The target is a bacterial bifunctional deaminase-reductase C-terminal domain-containing protein from Gammaproteobacteria.

Its sequence, possibly one domain of the protein: MFGLGKQRLSLSTKECELIDNQISEVLHNVMARLISGDFLVAGGTSVLIKKYEIDSRPLIISICDDGVVDIAGQEKNVESISSLLRKNQ

The starting nanobody, numbered sequentially along its chain: EVQLVESGGGLVQPGGSLRLSCAASGFTILLAIMAWFRQAPGKEREFVAESIARIYTDYGASVVGRFTMSRDDSKNTVYLQMNSLRAEDTAVYYCAAGRLFSDSSGFEYWGQGTLVTVSS

Modelled complex:
Amino acid sequence: MFGLGKQRLSLSTKECELIDNQISEVLHNVMARLISGDFLVAGGTSVLIKKYEIDSRPLIISICDDGVVDIAGQEKNVESISSLLRKNQ
Amino acid sequence: EVQLVESGGGLVQPGGSLRLSCAASGFTILLAIMAWFRQAPGKEREFVAESIARIYTDYGASVVGRFTMSRDDSKNTVYLQMNSLRAEDTAVYYCAAGRLFSDSSGFEYWGQGTLVTVSS
């Protein structure tokens, strides 16, 4: 319930649009559904954040403008998606 | 220096309502995971609500449907609207914050707490 699983990734590219495309492709292949997104700017930092749904459970993806990715959600989903993203690069 | 200051606690009758506030300073809540927890005497700290930016909000099973968490980014403040209060909601309520890009999955910053007492 509280204490969502969370992992941080650094992918091979640092370009946020390419990162978002890679993540979207992986999530499409596992039947995740994009629910909503937002673009946040604070203190010279920008973040693309999106909420997906997998098996009726939320998965939150954040991409910082330095290319760092955070994945939060049900622990088993975070583990499996993180593994797929690491292999796809 | 990061600070979280809760306010709005008090005494209320069962079925009543209260709104708690948590004013943040030293960081922006826009890039934060914000949460409410509570602790009743002799019990473990219990998750109440959490919010990630403006796109994700979740609630503990004991409060879902009665409590609503919200944000006011311009005031750097989060709120907890508590409706249909019950005696078992009596606790000290804590605001907590974690950073989106922290290596930790926990909450790094905690407020001092505000007491809510629900009694006839």

All structures and binding outcomes here are computed predictions, not measurements.

## Candidate 1: Y56L/F101D

Would you expect Y56L/F101D to help this binder engage the target? No, it is predicted to hinder engagement severely.

In the parent sequence, the best design so far, Y56 in CDR2 rests against target L4, K51, P58 and I60. F101 in CDR3 lies against target V47, S62, C64, V68 and D70, and makes backbone hydrogen bonds to R8 and D70. The candidate has no reliable bound pose. Removing both rings and putting a negative charge near target D70 could explain that, though the two effects cannot be separated.

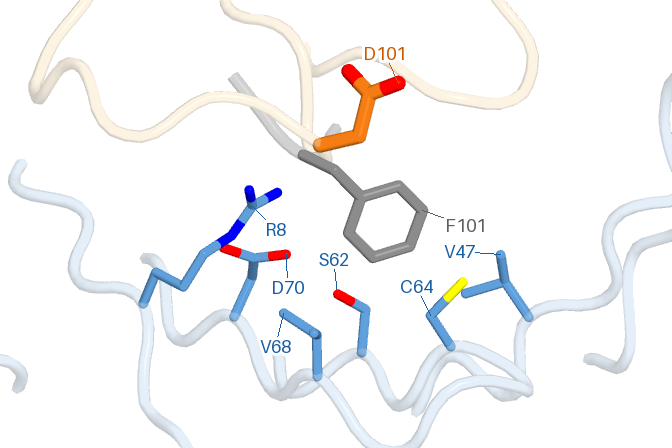
F101D near target V47, C64, V68 and D70, with the old side chain gray, the new one orange and target residues blue. The close-ups each come from a single predicted structure, whose polar contacts are dashed; the text follows the consensus of the predictions, so the two can differ.

## Candidate 2: L100H/F101L

Does L100H/F101L strengthen the binder's hold on the target? No, predicted binding gets much weaker.

The parent's L100 makes a backbone hydrogen bond to target K6, while F101 covers the patch around target V47 and V68. With both replaced, no dependable pose emerges. Leucine is hydrophobic but may be too small to stand in for the ring; the more polar histidine could also be responsible.

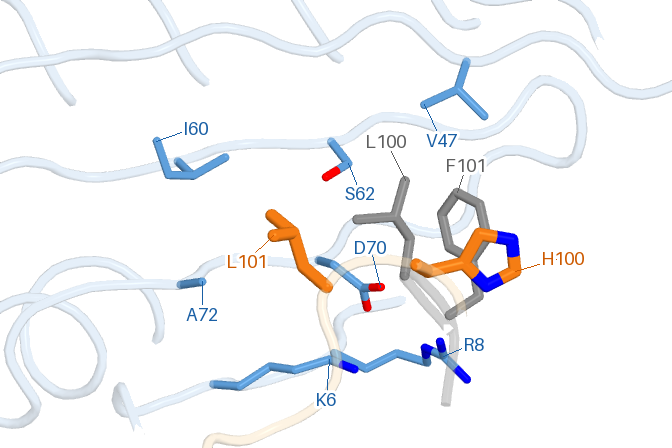
L100H/F101L laid onto the parent's pose, near target K6, V47, S62 and D70.

## Candidate 3: R99E/S105D

Will R99E/S105D let the binder engage the target more strongly? No, it is expected to engage about as strongly.

In CDR3, R99 only grazes target K6, and S105 has no lasting contact. Neither new acid finds a steady partner, although binder A53 gains contact with target L40. Charge probably matters little when it stays this far out of the interface, and the parent is kept.

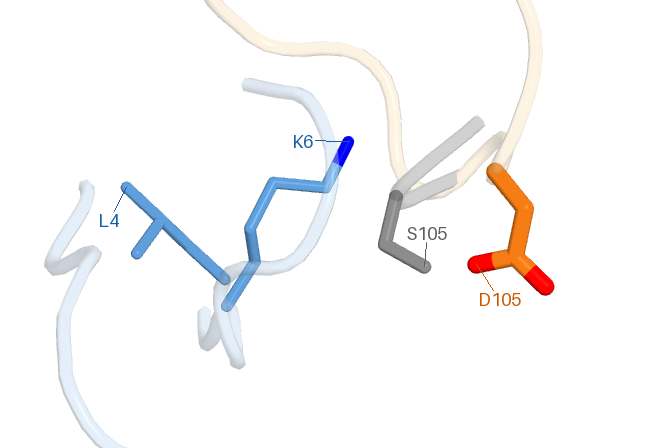
S105D with target L4 and K6.

## Candidate 4: L31H

Would you estimate that L31H improves, impairs or maintains binding? It likely impairs binding, and by a wide predicted margin.

L31 in CDR1 nestles against target L40, A42, T45 and V47, a largely nonpolar strand surface. With histidine there, the binder cannot be placed with confidence. A flat, polar ring probably fits this patch poorly and has few hydrogen-bond partners to make up for the water it sheds.

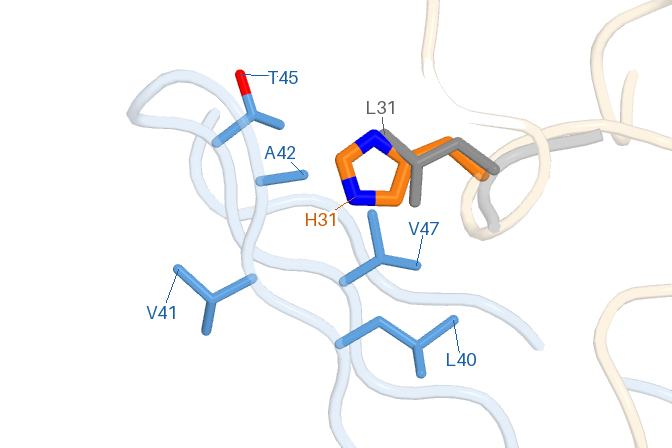
L31H with target L40, A42, T45 and V47.

## Candidate 5: R99Y

Is it true that the R99Y candidate and the parent sequence bind about equally? Yes, the prediction puts them about level.

The arginine's glancing touch on target K6 disappears, and tyrosine makes no persistent contact. As with glutamate earlier, position 99 seems tolerant because it contributes little to the interface. The parent stays.

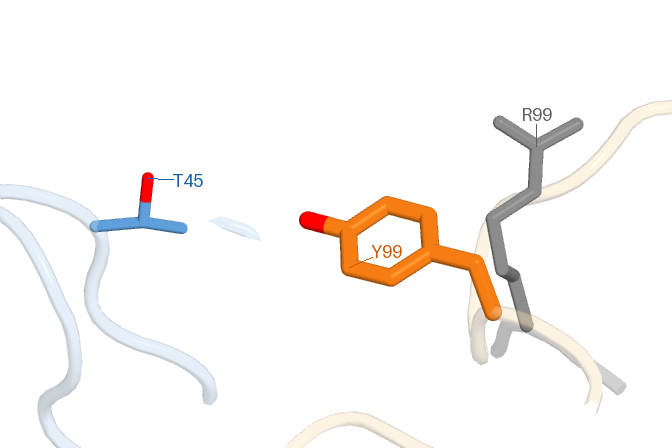
R99Y with target T45.

## Candidate 6: G98L/E108D

Does G98L/E108D hurt binding? No, it is predicted to help, and both replacements enter the parent sequence.

In CDR3, G98 has no stable contact, whereas L98 leans on target K6, whose long hydrocarbon stem can suit a nonpolar neighbor. Position 108 makes no steady contact with either acid. Binder L100 also gains target D70 and F101 gains I63, while L31 loses L40. The added packing is a plausible cause, but neither replacement is tested alone.

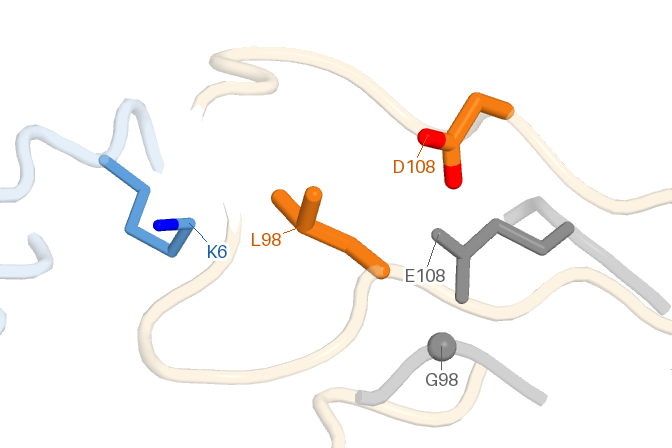
G98L/E108D with target K6.

## Candidate 7: Y56V/S102Q

Should Y56V/S102Q help the binder engage the target? No, modelled engagement falls sharply.

Y56 now touches target L4, P58 and I60; valine gives these up and meets K51 instead. In CDR3, Q102 keeps the backbone hydrogen bond that S102 makes to target K6. Binder F107 picks up L4, but I55 loses K51, and L100 and F101 lose their recent gains. The missing ring is the likelier cause, although glutamine may contribute.

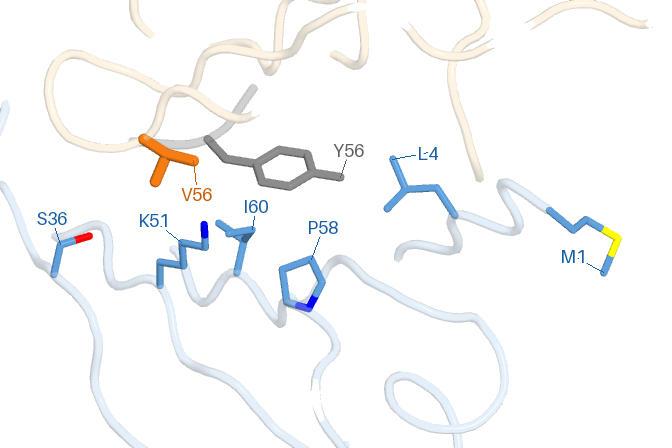
Y56V with target L4, K51, P58 and I60.

## Candidate 8: Y56T

Does Y56T strengthen binding? No, the computed binding is far weaker.

Threonine trades the tyrosine's packing on target L4, P58 and I60 for a hydrogen bond to K51. Binder I55 loses target K50, and F101 loses I63 along with its backbone bond to R8, which S102 now makes. A new polar contact apparently cannot repay the loss of a broad packing surface.

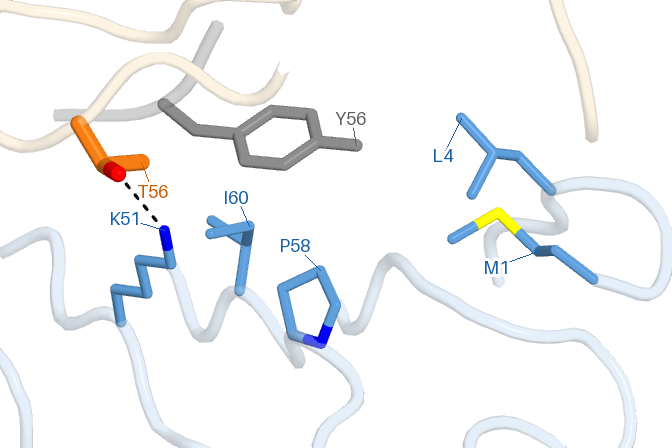
Y56T with target L4, K51, P58 and I60.

## Candidate 9: E50Q/I55D

Will E50Q/I55D make the binder engage more strongly? No, much less strongly, according to the prediction.

In CDR2, E50 touches target G3 and hydrogen-bonds to the backbone of L4. I55 lies against target S36, G37, I49, K50 and K51. The candidate yields no trustworthy pose. Aspartate might look attractive near lysines, but it offers little nonpolar surface and would also sit near target D38. Neutralizing E50 may add to the loss.

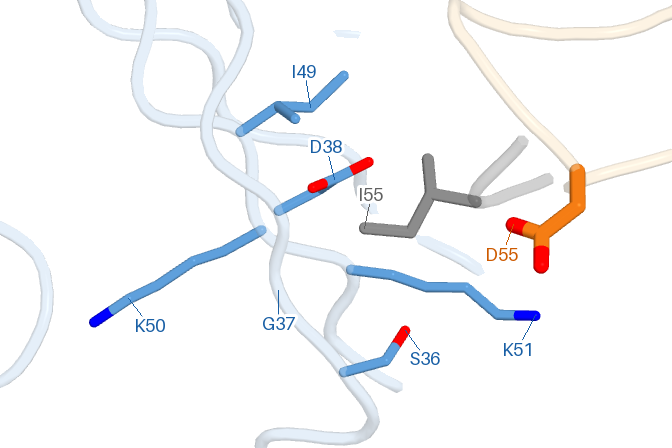
I55D laid onto the parent's pose, near target D38, I49, K50 and K51.

## Candidate 10: D103E/S105K

Is D103E/S105K likely to improve, impair or maintain binding? It is predicted to improve binding, and the pair is carried forward.

In CDR3, D103 forms a salt bridge with target R8. The longer E103 keeps that bridge and also packs against the arginine. S105 brushes target K6, and K105 brushes K6 and Q7. Glutamate's extra reach is a reasonable explanation, though lysine's share is unknown.

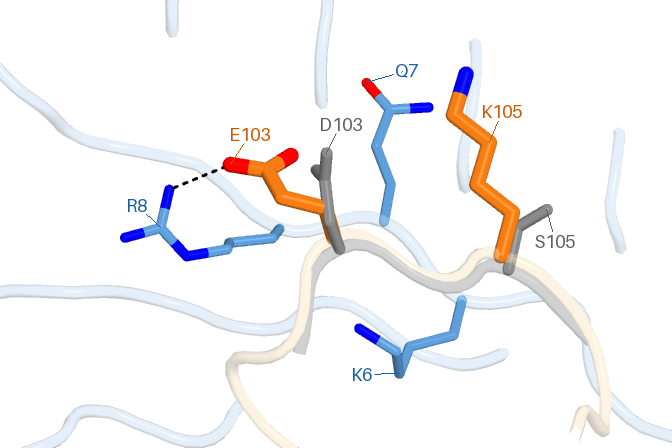
D103E/S105K with target K6, Q7 and R8.

## Candidate 11: I33R/K105S

Do the I33R/K105S candidate and the parent bind about equally? No, the candidate is predicted to bind far worse.

I33 in CDR1 only skims target K6 and A72. Arginine reaches target L4 instead, the restored S105 has no steady contact, and binder L100 loses target D70. Another positive charge near target K6 may be unfavorable, but these modest contact changes do not fully explain so large a drop.

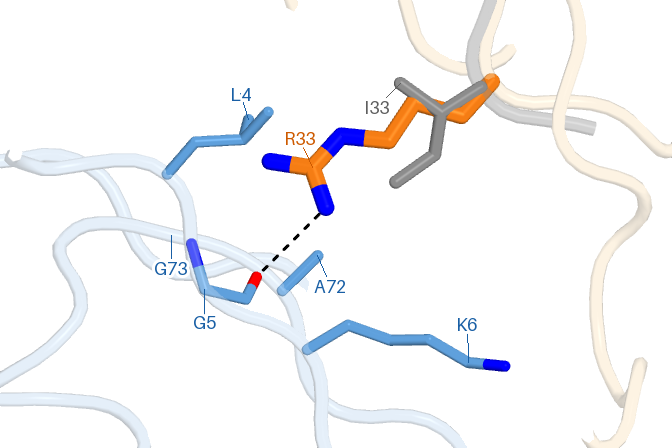
I33R with target L4, K6 and A72.

## Candidate 12: Y56F

Does Y56F hurt binding? Yes, predicted binding is weaker, though the loss is milder than with valine or threonine there.

Phenylalanine keeps the contacts with target P58 and I60 but loses L4. The ring thus seems to do much of the work. Tyrosine's hydroxyl may add reach, since no hydrogen bond from it to the target is evident.

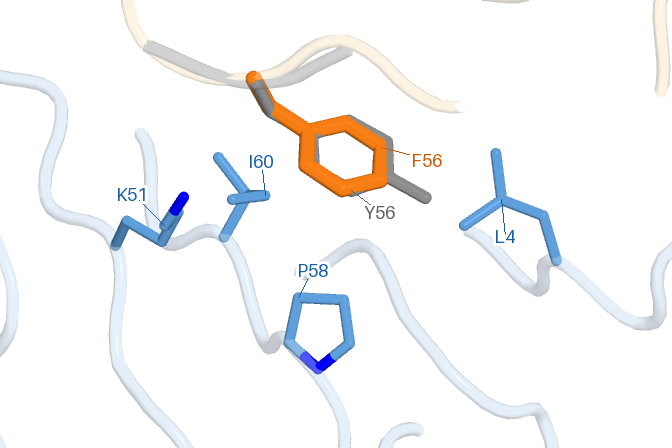
Y56F with target L4, P58 and I60.

## Candidate 13: I55W/L100R

Would you expect I55W/L100R to help engagement? No, it should hinder it greatly, going by the prediction.

Binder I55 fits against target G37, I49, K50 and K51, and L100 rests on target D70. No convincing pose survives the change. Tryptophan may be too bulky for its site, and arginine, though it could pair with D70, also brings positive charge near target K6. Either could be at fault.

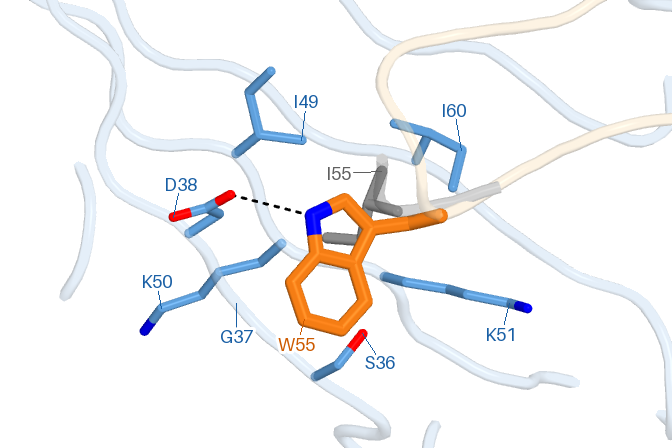
I55W with target G37, I49, K50 and K51.

## Candidate 14: Y56L

Does Y56L on its own strengthen the binder's hold? No, the modelled hold is much weaker.

Leucine retains target I60 and adds K51, but lets go of L4 and P58. Binder F107 gains L4 and K105 forms a backbone hydrogen bond with target K6, evidently without compensating. Together with the other replacements at 56, this suggests that hydrophobicity alone cannot substitute for an aromatic shape.

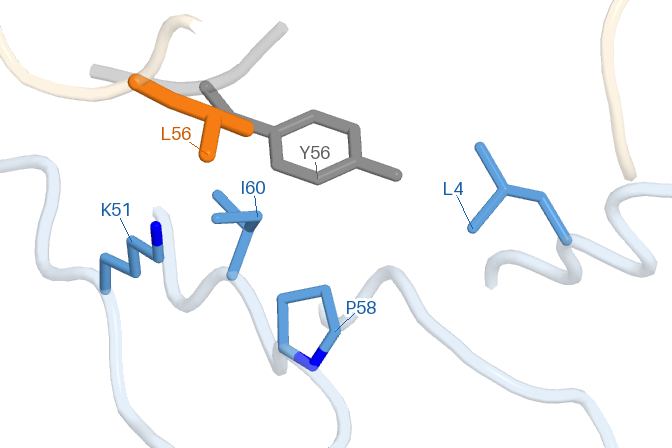
Y56L with target L4, K51, P58 and I60.

## Candidate 15: I33Y

Will I33Y let the binder engage more strongly? Yes, stronger engagement is predicted, and this becomes the parent sequence.

Where isoleucine hardly reaches target K6 and A72, tyrosine settles onto I60 and A72. Binder I52 shifts from target I60 to I49, and both L30 and L31 gain L40. A large, uncharged ring probably fills space that isoleucine leaves open, allowing its neighbors to repack.

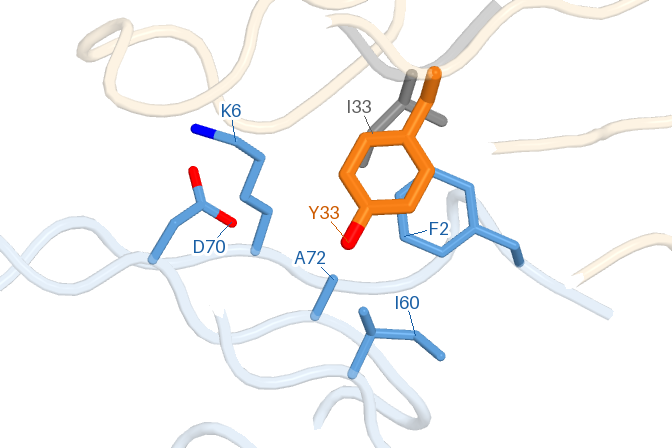
I33Y with target K6, I60 and A72.

## Candidate 16: L30W

Would L30W improve, impair or maintain binding? It is predicted to impair binding, so the parent is retained.

L30 in CDR1 touches target L40, and tryptophan touches both L40 and V41. The contacts do not explain the decline, although the bulky ring may fit awkwardly. Touching more of the target does not guarantee a better design.

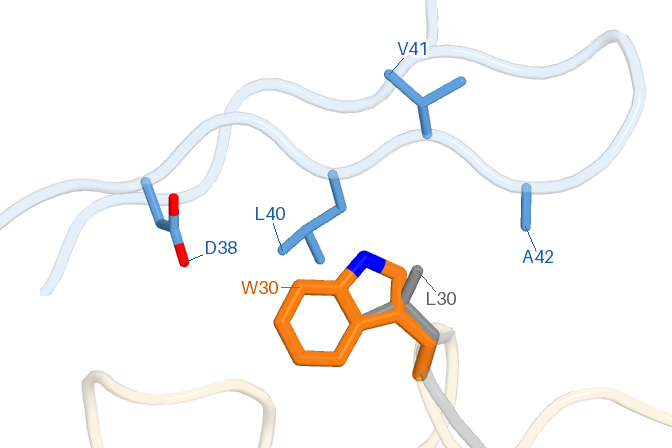
L30W with target L40 and V41.

## What the target asks of a binder

The best design is candidate 15, which carries I33Y/G98L/D103E/S105K/E108D. It has a confidently modelled interface and is predicted to bind far better than the starting nanobody.

Its sequence: EVQLVESGGGLVQPGGSLRLSCAASGFTILLAYMAWFRQAPGKEREFVAESIARIYTDYGASVVGRFTMSRDDSKNTVYLQMNSLRAEDTAVYYCAALRLFSESKGFDYWGQGTLVTVSS

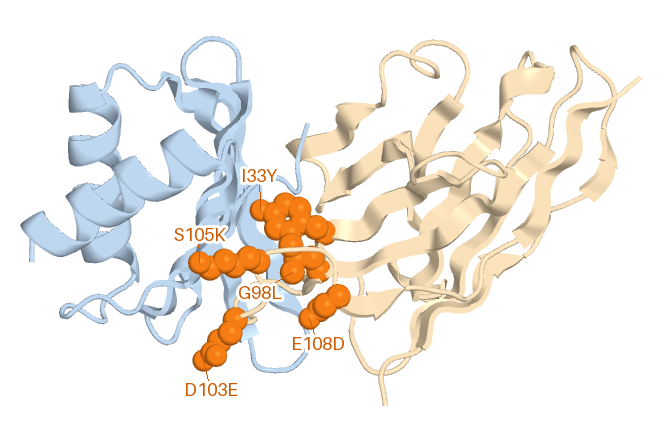
The final complex, with the target pale blue, the binder pale orange and side chains that differ from the start as orange spheres.

The predictions favor well-fitted nonpolar packing across the target's strands, with aromatic rings at three binder positions. Y33 covers target I60 and A72. Y56 lies on P58 and I60, where phenylalanine is second best and smaller side chains fare far worse. F101 spreads over V47, S62 to C64 and V68 to D70, although its replacements are tested only in pairs.

Around these rings, the favored design uses medium-sized aliphatic side chains: L30 and L31 on the target's L40 patch, I55 against I49 to K51, L98 on K6, and L100 on S62 and D70. Its polar links include backbone hydrogen bonds from F101 to target D70 and from S102 to K6, and the salt bridge from E103 to R8. Binder position 99 appears to tolerate varied chemistry.

The predictions argue against histidine at binder position 31, tryptophan at 30 and any loss of the ring at 56. On the less direct evidence of paired replacements, they also discourage charge at 33, 55, 100 or 101, extra bulk at 55 and a smaller side chain at 101.